The target is the bacterial arsenical resistance operon transcriptional repressor ArsD.

Target sequence: MKKILIYDPAMCCASGVCGPEVDPLLPRFAGMLAQLEGQGVEVERYNLAQQPIAFAQNTDVRAVLEKEGPEALPLIYIDGELVMQGRYPEMEERGAWVKQARQATAEISSE

Starting minibinder: SPALKFLIKLIKMIVRTFFKHRREHRAAAGKGGDLAEDLAEEERVESALVRFARGEAEEAETLIEAEPLSPENRKIARFLGRQVEKLKKFLQ

This is the structural model for those sequences.
């Protein structure tokens, strides 16, 4: 795993008008992303309210939004491939992605 | 135009998900307010941004500045309006 790309729904927390985060998956997802960054994975993340141009510039993201609407968000890409939509990864899925990133780093080092 | 239609769809998505997330966040923090008032202000912000996208800037400005739109929601409307303007230029 070299890069993870996330297109988040419009969340008020990014605008500075929200209080504490209430979805427990979001702090756990942020923790997973920090762990992936520590393993050398590039993390790129866009919020629909903050960076709407990023959503319009990606033809795949644009097509998904036009067809399915905002419930399709988040859209999560790993190495350019859409791996998840409409939800954030649960504990087992987060563990698998961290392991995948660790294995990729170990293989590069041994080659 | 197809670009205008997509812009309007994005505006509706942005406004509806932003305000829905804020309502959920406030409710979880025990700070939920009057739902009907919040939905009415959400609709006014959405209408203003849609009018702005259609080139109806005077009508959009009236909706943003009119009472009873709260100062907080007025700031949100202006913030989102700047994003809509950038997006409109990008989409042509």
């Amino acid at each position: 795993m070299k890069k993870i790309l996330i297109y988040d729904p419009a969340m008020c927390c990014a605008s500075g008008v929200c209080g504490p985060e209430v979805d427990p998956l979001l702090p756990r997802f942020a923790g997973m992303l920090a762990q992936l960054e520590g393993q050398g994975v590039e993390v790129e993340r866009y919020n629909l309210a903050q960076q709407p141009i990023a959503f319009a510039q990606n033809t795949d993201v644009r097509a998904v939004l036009e067809k399915e609407g905002p419930e399709a968000l988040p859209l999560i890409y790993i190495d350019g491939e859409l791996v998840m939509q409409g939800r954030y990864p649960e504990m087992e899925e987060r563990g698998a992605w961290v392991k995948q990133a660790r294995q990729a780093t170990a293989e590069i080092s041994s080659e | 135009s197809p670009a205008l239609k997509f812009l309007i769809k994005l505006i509706k998505m942005i406004v509806r998900t932003f305000f829905k997330h804020r309502r959920e966040h406030r409710a979880a923090a025990g700070k939920g307010g009057d739902l009907a008032e919040d939905l009415a202000e959400e609709e006014r912000v959405e209408s203003a941004l849609v009018r702005f996208a259609r080139g109806e800037a005077e009508e959009a400005e009236t909706l943003i500045e009119a009472e009873p739109l709260s100062p907080e929601n007025r700031k949100i409307a202006r913030f989102l309006g700047r994003q809509v303007e950038k997006l409109k230029k990008f989409l042509q």

All structures and binding outcomes here are computed, not measured.

## Variant 1

Q: Do F18Y and E65N leave ArsD bound more firmly than the starting design, our first template, does?

A: Yes, more firmly, by prediction, so this becomes the template. On binder helix 1, Phe18 touches the target's Met11, Cys12, Ser15 and Val17; tyrosine keeps Met11 and Cys12. Binder position 65, on helix 3, has no lasting contact before or after. These contacts do not explain the gain.

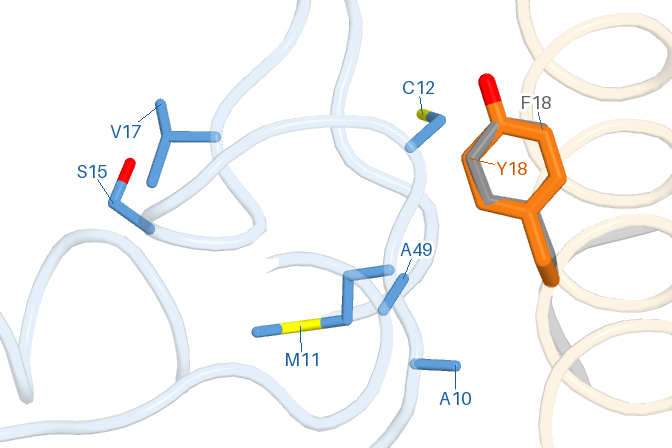
F18Y near target Met11 and Cys12, with the old side chain gray, the new one orange and target residues blue. The close-ups each come from a single predicted structure, whose polar contacts are dashed; the description keeps to bonds found in a majority of the models.

## Variant 2

Q: What are M13V and R22G likely to do to binding?

A: Likely diminish it. On binder helix 1, Met13 reaches the target's Leu48, Leu65, Gly69 and Pro70, while the shorter valine reaches only Pro70. Binder Gly22 loses arginine's faint touch on target Cys12 and may loosen that helix. The binder also shifts position.

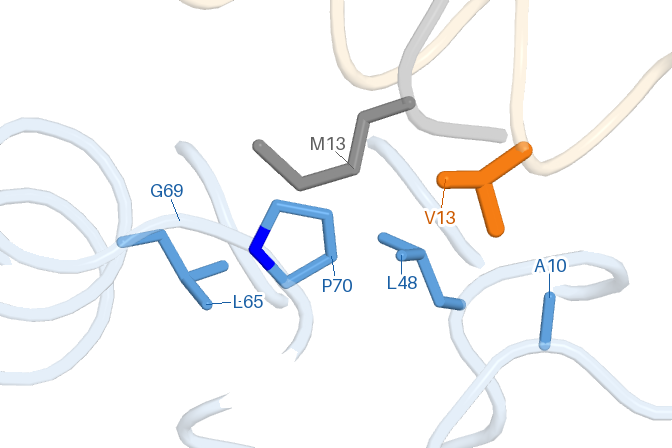
M13V beside target Leu48, Leu65, Gly69 and Pro70.

## Variant 3

Q: Before we order Y18F with F79P, does the pair hurt binding?

A: Yes, predicted binding suffers. Either ring at binder position 18 rests against target Met11 and Cys12. On helix 4, binder Pro79 loses phenylalanine's contact with target Gln50. Proline also disrupts helices, making it the likelier cause.

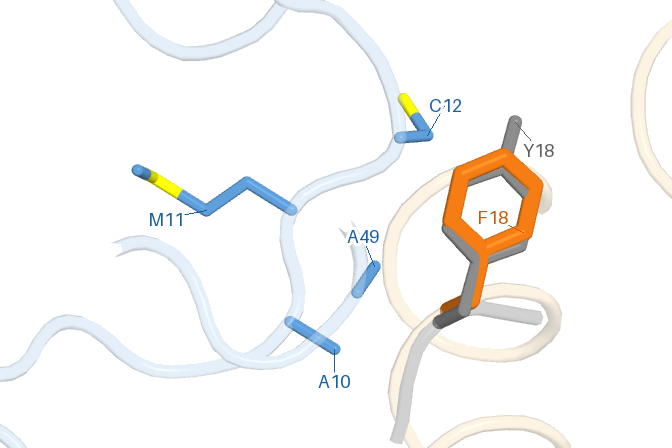
Y18F near target Met11 and Cys12.

## Variant 4

Q: Gain, loss or no change from F6W and A29I?

A: Essentially no predicted change, so the template stays. On helix 1, binder Trp6 keeps phenylalanine's contacts with target Arg62 and Glu66, adding Ala56 and a hydrogen bond to Glu66. Farther along, binder Ile29 grazes target Val22 where alanine met Pro20, and binder His21 loses its hydrogen bond to target Cys12. The effects may cancel.

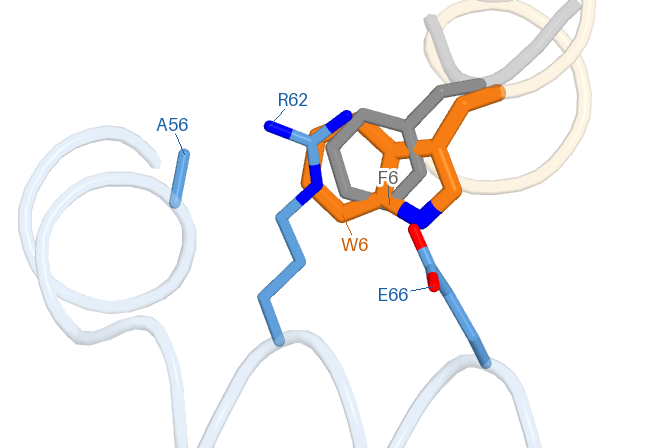
F6W beside target Ala56, Arg62 and Glu66.

## Variant 5

Q: Is ArsD held more firmly with I14K and Q83M?

A: No, far less firmly in the prediction, which yields no reliable bound arrangement. In the template, Ile14 on helix 1 sits against target Leu48, Ala49 and Pro52, and Gln83 on helix 4 shares that proline. Burying lysine's charge in this nonpolar patch is probably costly.

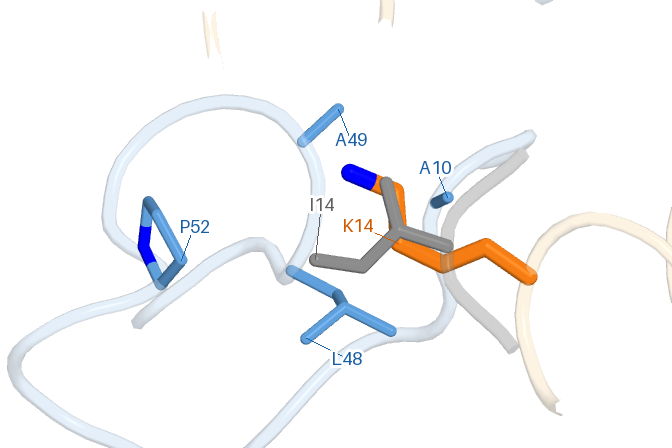
I14K with target Leu48, Ala49 and Pro52.

## Variant 6

Q: What should we expect F6K and Q83R to do to binding?

A: Likely weaken it. Binder Lys6 only brushes target Glu66, where phenylalanine lay against both Arg62 and Glu66. Binder Arg83 keeps target Pro52 and adds a hydrogen bond to the Gln50 backbone, apparently too little to offset losing the ring.

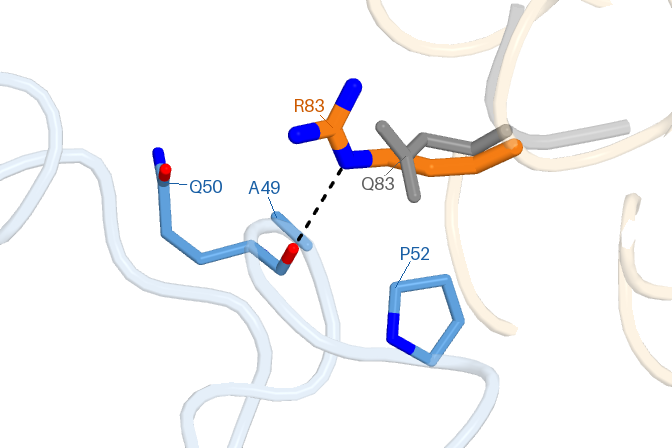
Q83R beside target Ala49, Gln50 and Pro52.

## Variant 7

Q: Before F6H and Q83S go on the order sheet, do they hurt binding?

A: Yes, computed binding suffers badly, and the binder cannot be placed with confidence. The template's Phe6 covers target Arg62 and Glu66, and its Gln83 meets target Pro52. A more polar ring and a shorter side chain may weaken both sites.

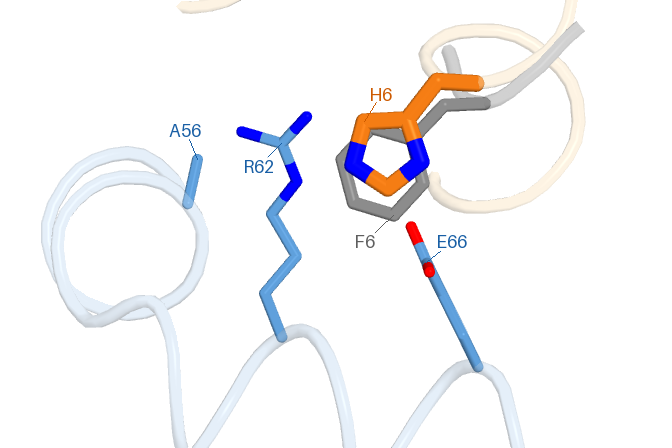
F6H with target Ala56, Arg62 and Glu66.

## Variant 8

Q: Gain, loss or no change from T17I and F90M?

A: A large predicted loss. In the template, Thr17 on helix 1 touches target Ala10, and Phe90 on helix 4 lies against target Ala56 and Gln57. Losing either the hydroxyl or the flat ring could matter, but there is no trustworthy complex to inspect.

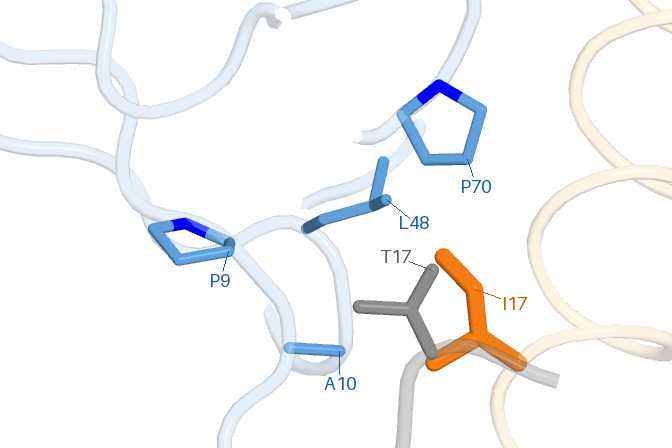
T17I near target Pro9, Ala10 and Pro70.

## Variant 9

Q: Does I14L alone hold ArsD more firmly than the template does?

A: No, far less firmly, as modelled. Binder Leu14 keeps target Ala49 and Pro52 but loses Leu48. The binder shifts: its Met13 leaves target Leu65 and Gly69, and its Tyr18 trades target Met11 for Ala49. Leucine matches isoleucine in size and greasiness, so shape appears to matter here.

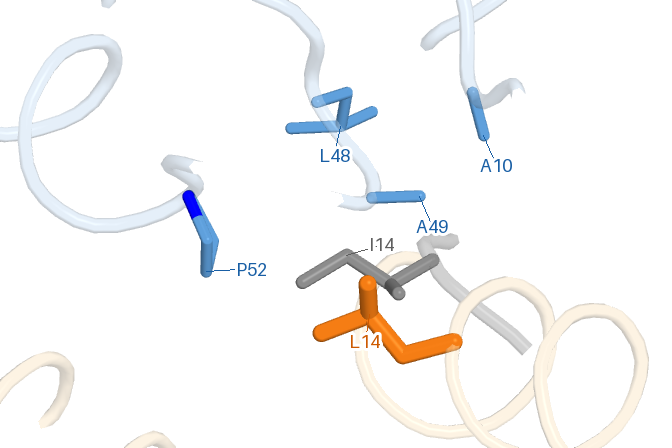
I14L beside target Leu48, Ala49 and Pro52.

## Variant 10

Q: What are I14G and T17K likely to do to binding?

A: Likely diminish it sharply, and no convincing complex emerges. Binder Gly14 has no side chain to offer target Leu48, Ala49 and Pro52, while binder Lys17 brings a charge where threonine met target Ala10. Either could be responsible.

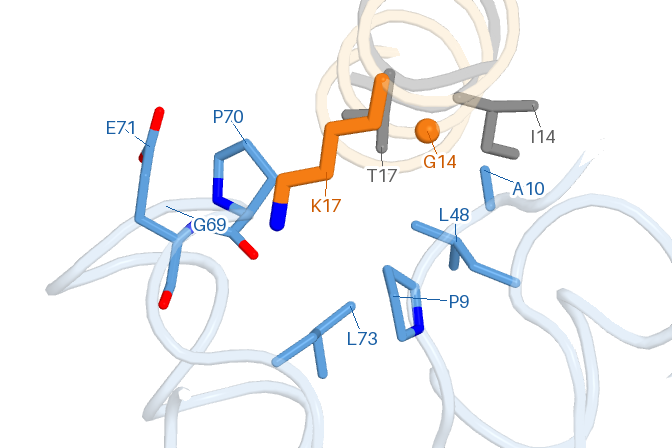
The I14G, T17K variant laid onto the template's pose, near target Ala10, Leu48 and Pro70.

## Variant 11

Q: If we order F6L with F90W, do we sacrifice binding?

A: Yes, a great deal by prediction, and the binder's placement becomes uncertain. Leucine may cover target Arg62 and Glu66 less well than binder Phe6, and tryptophan may be too bulky where binder Phe90 meets target Ala56 and Gln57.

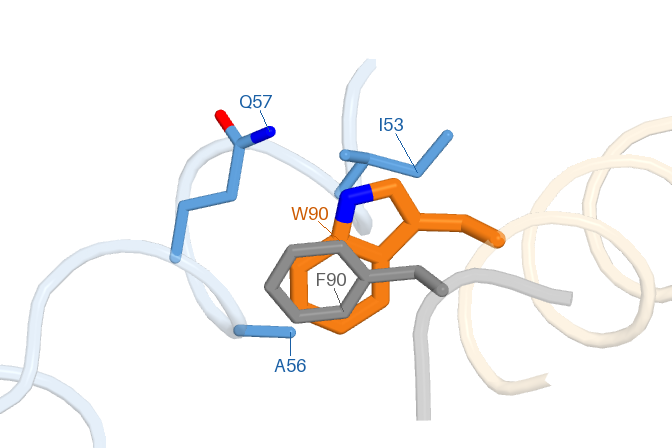
F90W with target Ile53, Ala56 and Gln57.

## Variant 12

Q: Gain, loss or no change from R22I and F79W?

A: A predicted loss. Binder Ile22 settles against target Cys12, which arginine only grazed, and binder Trp79 reaches target Ala49 as well as Gln50. However, the binder's Met13, His25 and Gln83 lose target Leu48, Cys18 and Pro52, respectively. Added local packing may cost fit elsewhere.

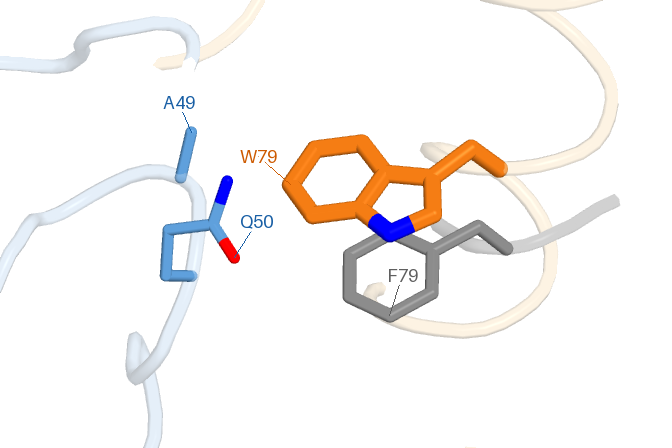
F79W beside target Ala49 and Gln50.

## Variant 13

Q: Do K9L and T17Q leave ArsD bound more firmly?

A: Yes, far more firmly by prediction, and this becomes the template. On helix 1, binder Leu9 exchanges lysine's hydrogen bond to the target's Glu66 backbone for nonpolar contact with Leu65. Binder Gln17 keeps target Ala10, adds Pro9, and hydrogen-bonds to the Ala10 and Pro70 backbones. Its longer polar side chain seems to reach groups that threonine cannot, though both mutations may contribute.

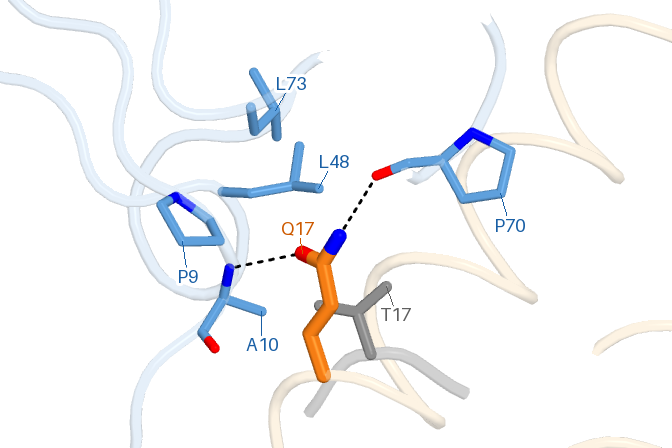
T17Q among target Pro9, Ala10 and Pro70.

## Variant 14

Q: What is L9N likely to do to binding?

A: Likely reduce it. Binder Asn9 gives up leucine's contact with target Leu65 and finds no lasting replacement, while binder Met13 loses target Leu48 and Leu73. This lone mutation suggests that nonpolar packing at position 9 is useful in itself.

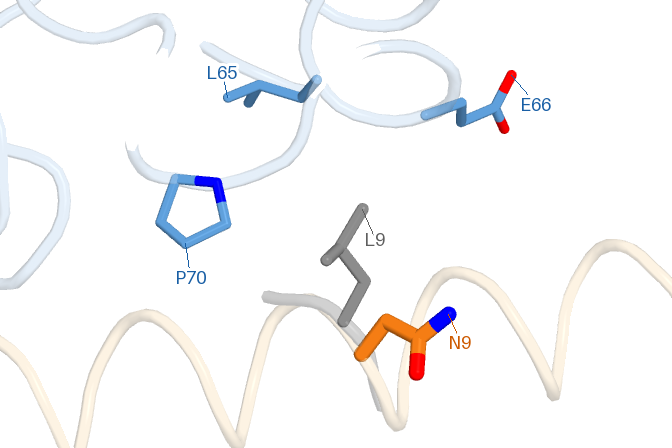
L9N near target Leu65, Glu66 and Pro70.

## Variant 15

Q: Before we order E24I with L91R, does the pair hurt binding?

A: Yes, modelled binding suffers greatly. On helix 4, binder Leu91 lightly touches target Ala56 and Arg62; arginine presses its positive charge close to Arg62, probably causing repulsion. On helix 1, binder Ile24 also loses glutamate's slight contact with target Val22.

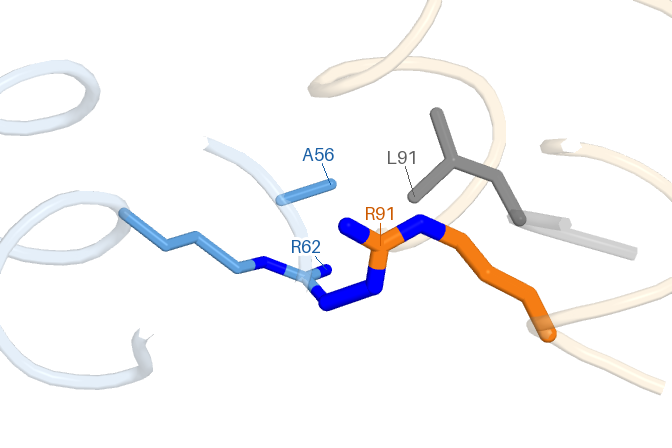
L91R beside target Ala56 and Arg62.

## Variant 16

Q: Gain, loss or no change from I14T and F90S?

A: A large computed loss. Binder Thr14 still meets target Leu48 and Ala49, though with less nonpolar surface. Binder Ser90 loses the ring's contacts with target Ile53, Ala56 and Gln57. Both changes plausibly weaken packing.

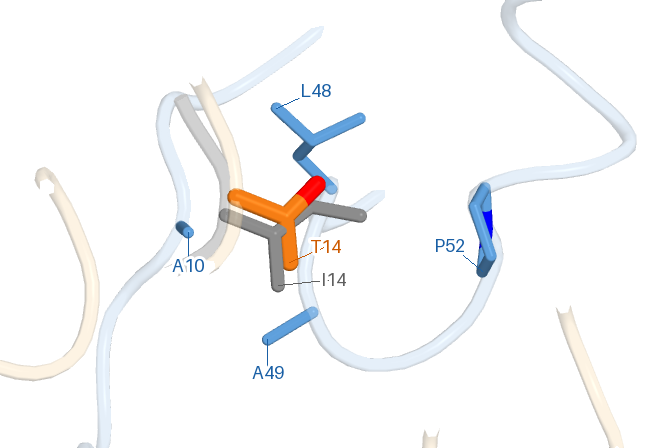
I14T near target Leu48 and Ala49.

## Variant 17

Q: Is ArsD held more firmly with E59S?

A: Yes, more firmly in the prediction, and the mutation is kept. Binder position 59 lies in a loop, where neither side chain keeps contact with ArsD. Elsewhere, binder His21 gains target Gly16, and binder Leu87 loses target Ile53. The contacts offer no clear explanation.

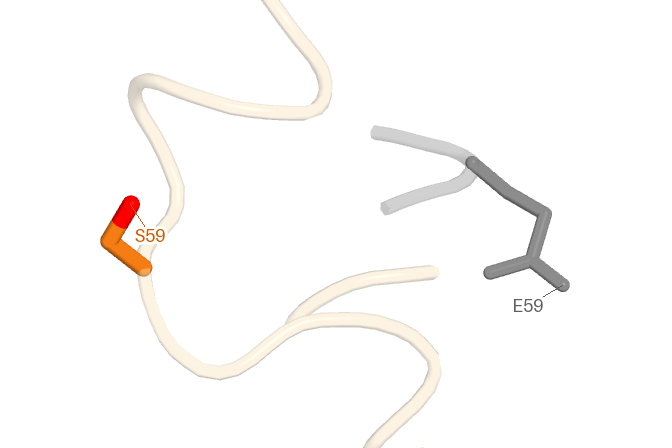
E59S, with the old binder laid onto the new pose and no target residue close enough to draw.

## What ArsD wants from a binder

Variant 17 is the best design overall. It carries K9L, T17Q, F18Y, E59S and E65N, and its predicted binding is far better than the starting design's.

Final sequence: SPALKFLILLIKMIVRQYFKHRREHRAAAGKGGDLAEDLAEEERVESALVRFARGEAESAETLINAEPLSPENRKIARFLGRQVEKLKKFLQ

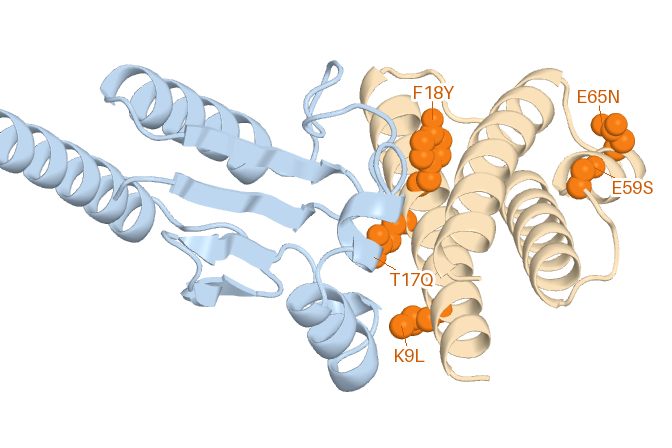
The final complex, with the target pale blue, the binder pale orange and side chains that differ from the start as orange spheres.

The predictions favor a closely fitted nonpolar face on binder helix 1: Phe6 against target Ala56, Arg62, Leu65 and Glu66; Leu9 against target Leu65; Met13 against target Leu48, Pro70 and Leu73; and Ile14 against target Leu48 and Ala49. Tryptophan appears tolerable at position 6. Within this face, only Leu9 and Ile14 are supported by single mutations.

Farther along, they favor residues that both pack and hydrogen-bond, with binder Gln17, Tyr18, His21 and His25 following the target loop from Pro9 to Glu21. On helix 4, binder Phe79, Gln83, Leu87 and Phe90 cover the target from Ala49 to Gln57, with glutamine bonding to backbone and the others supplying nonpolar surface.

The predictions argue against replacing binder Ile14, even with leucine, or putting asparagine at position 9. With less certainty, because the mutations come in pairs, they disfavor smaller or polar residues at 6, shortening Met13, replacing Phe90, proline or tryptophan at 79, and a positive charge beside target Arg62.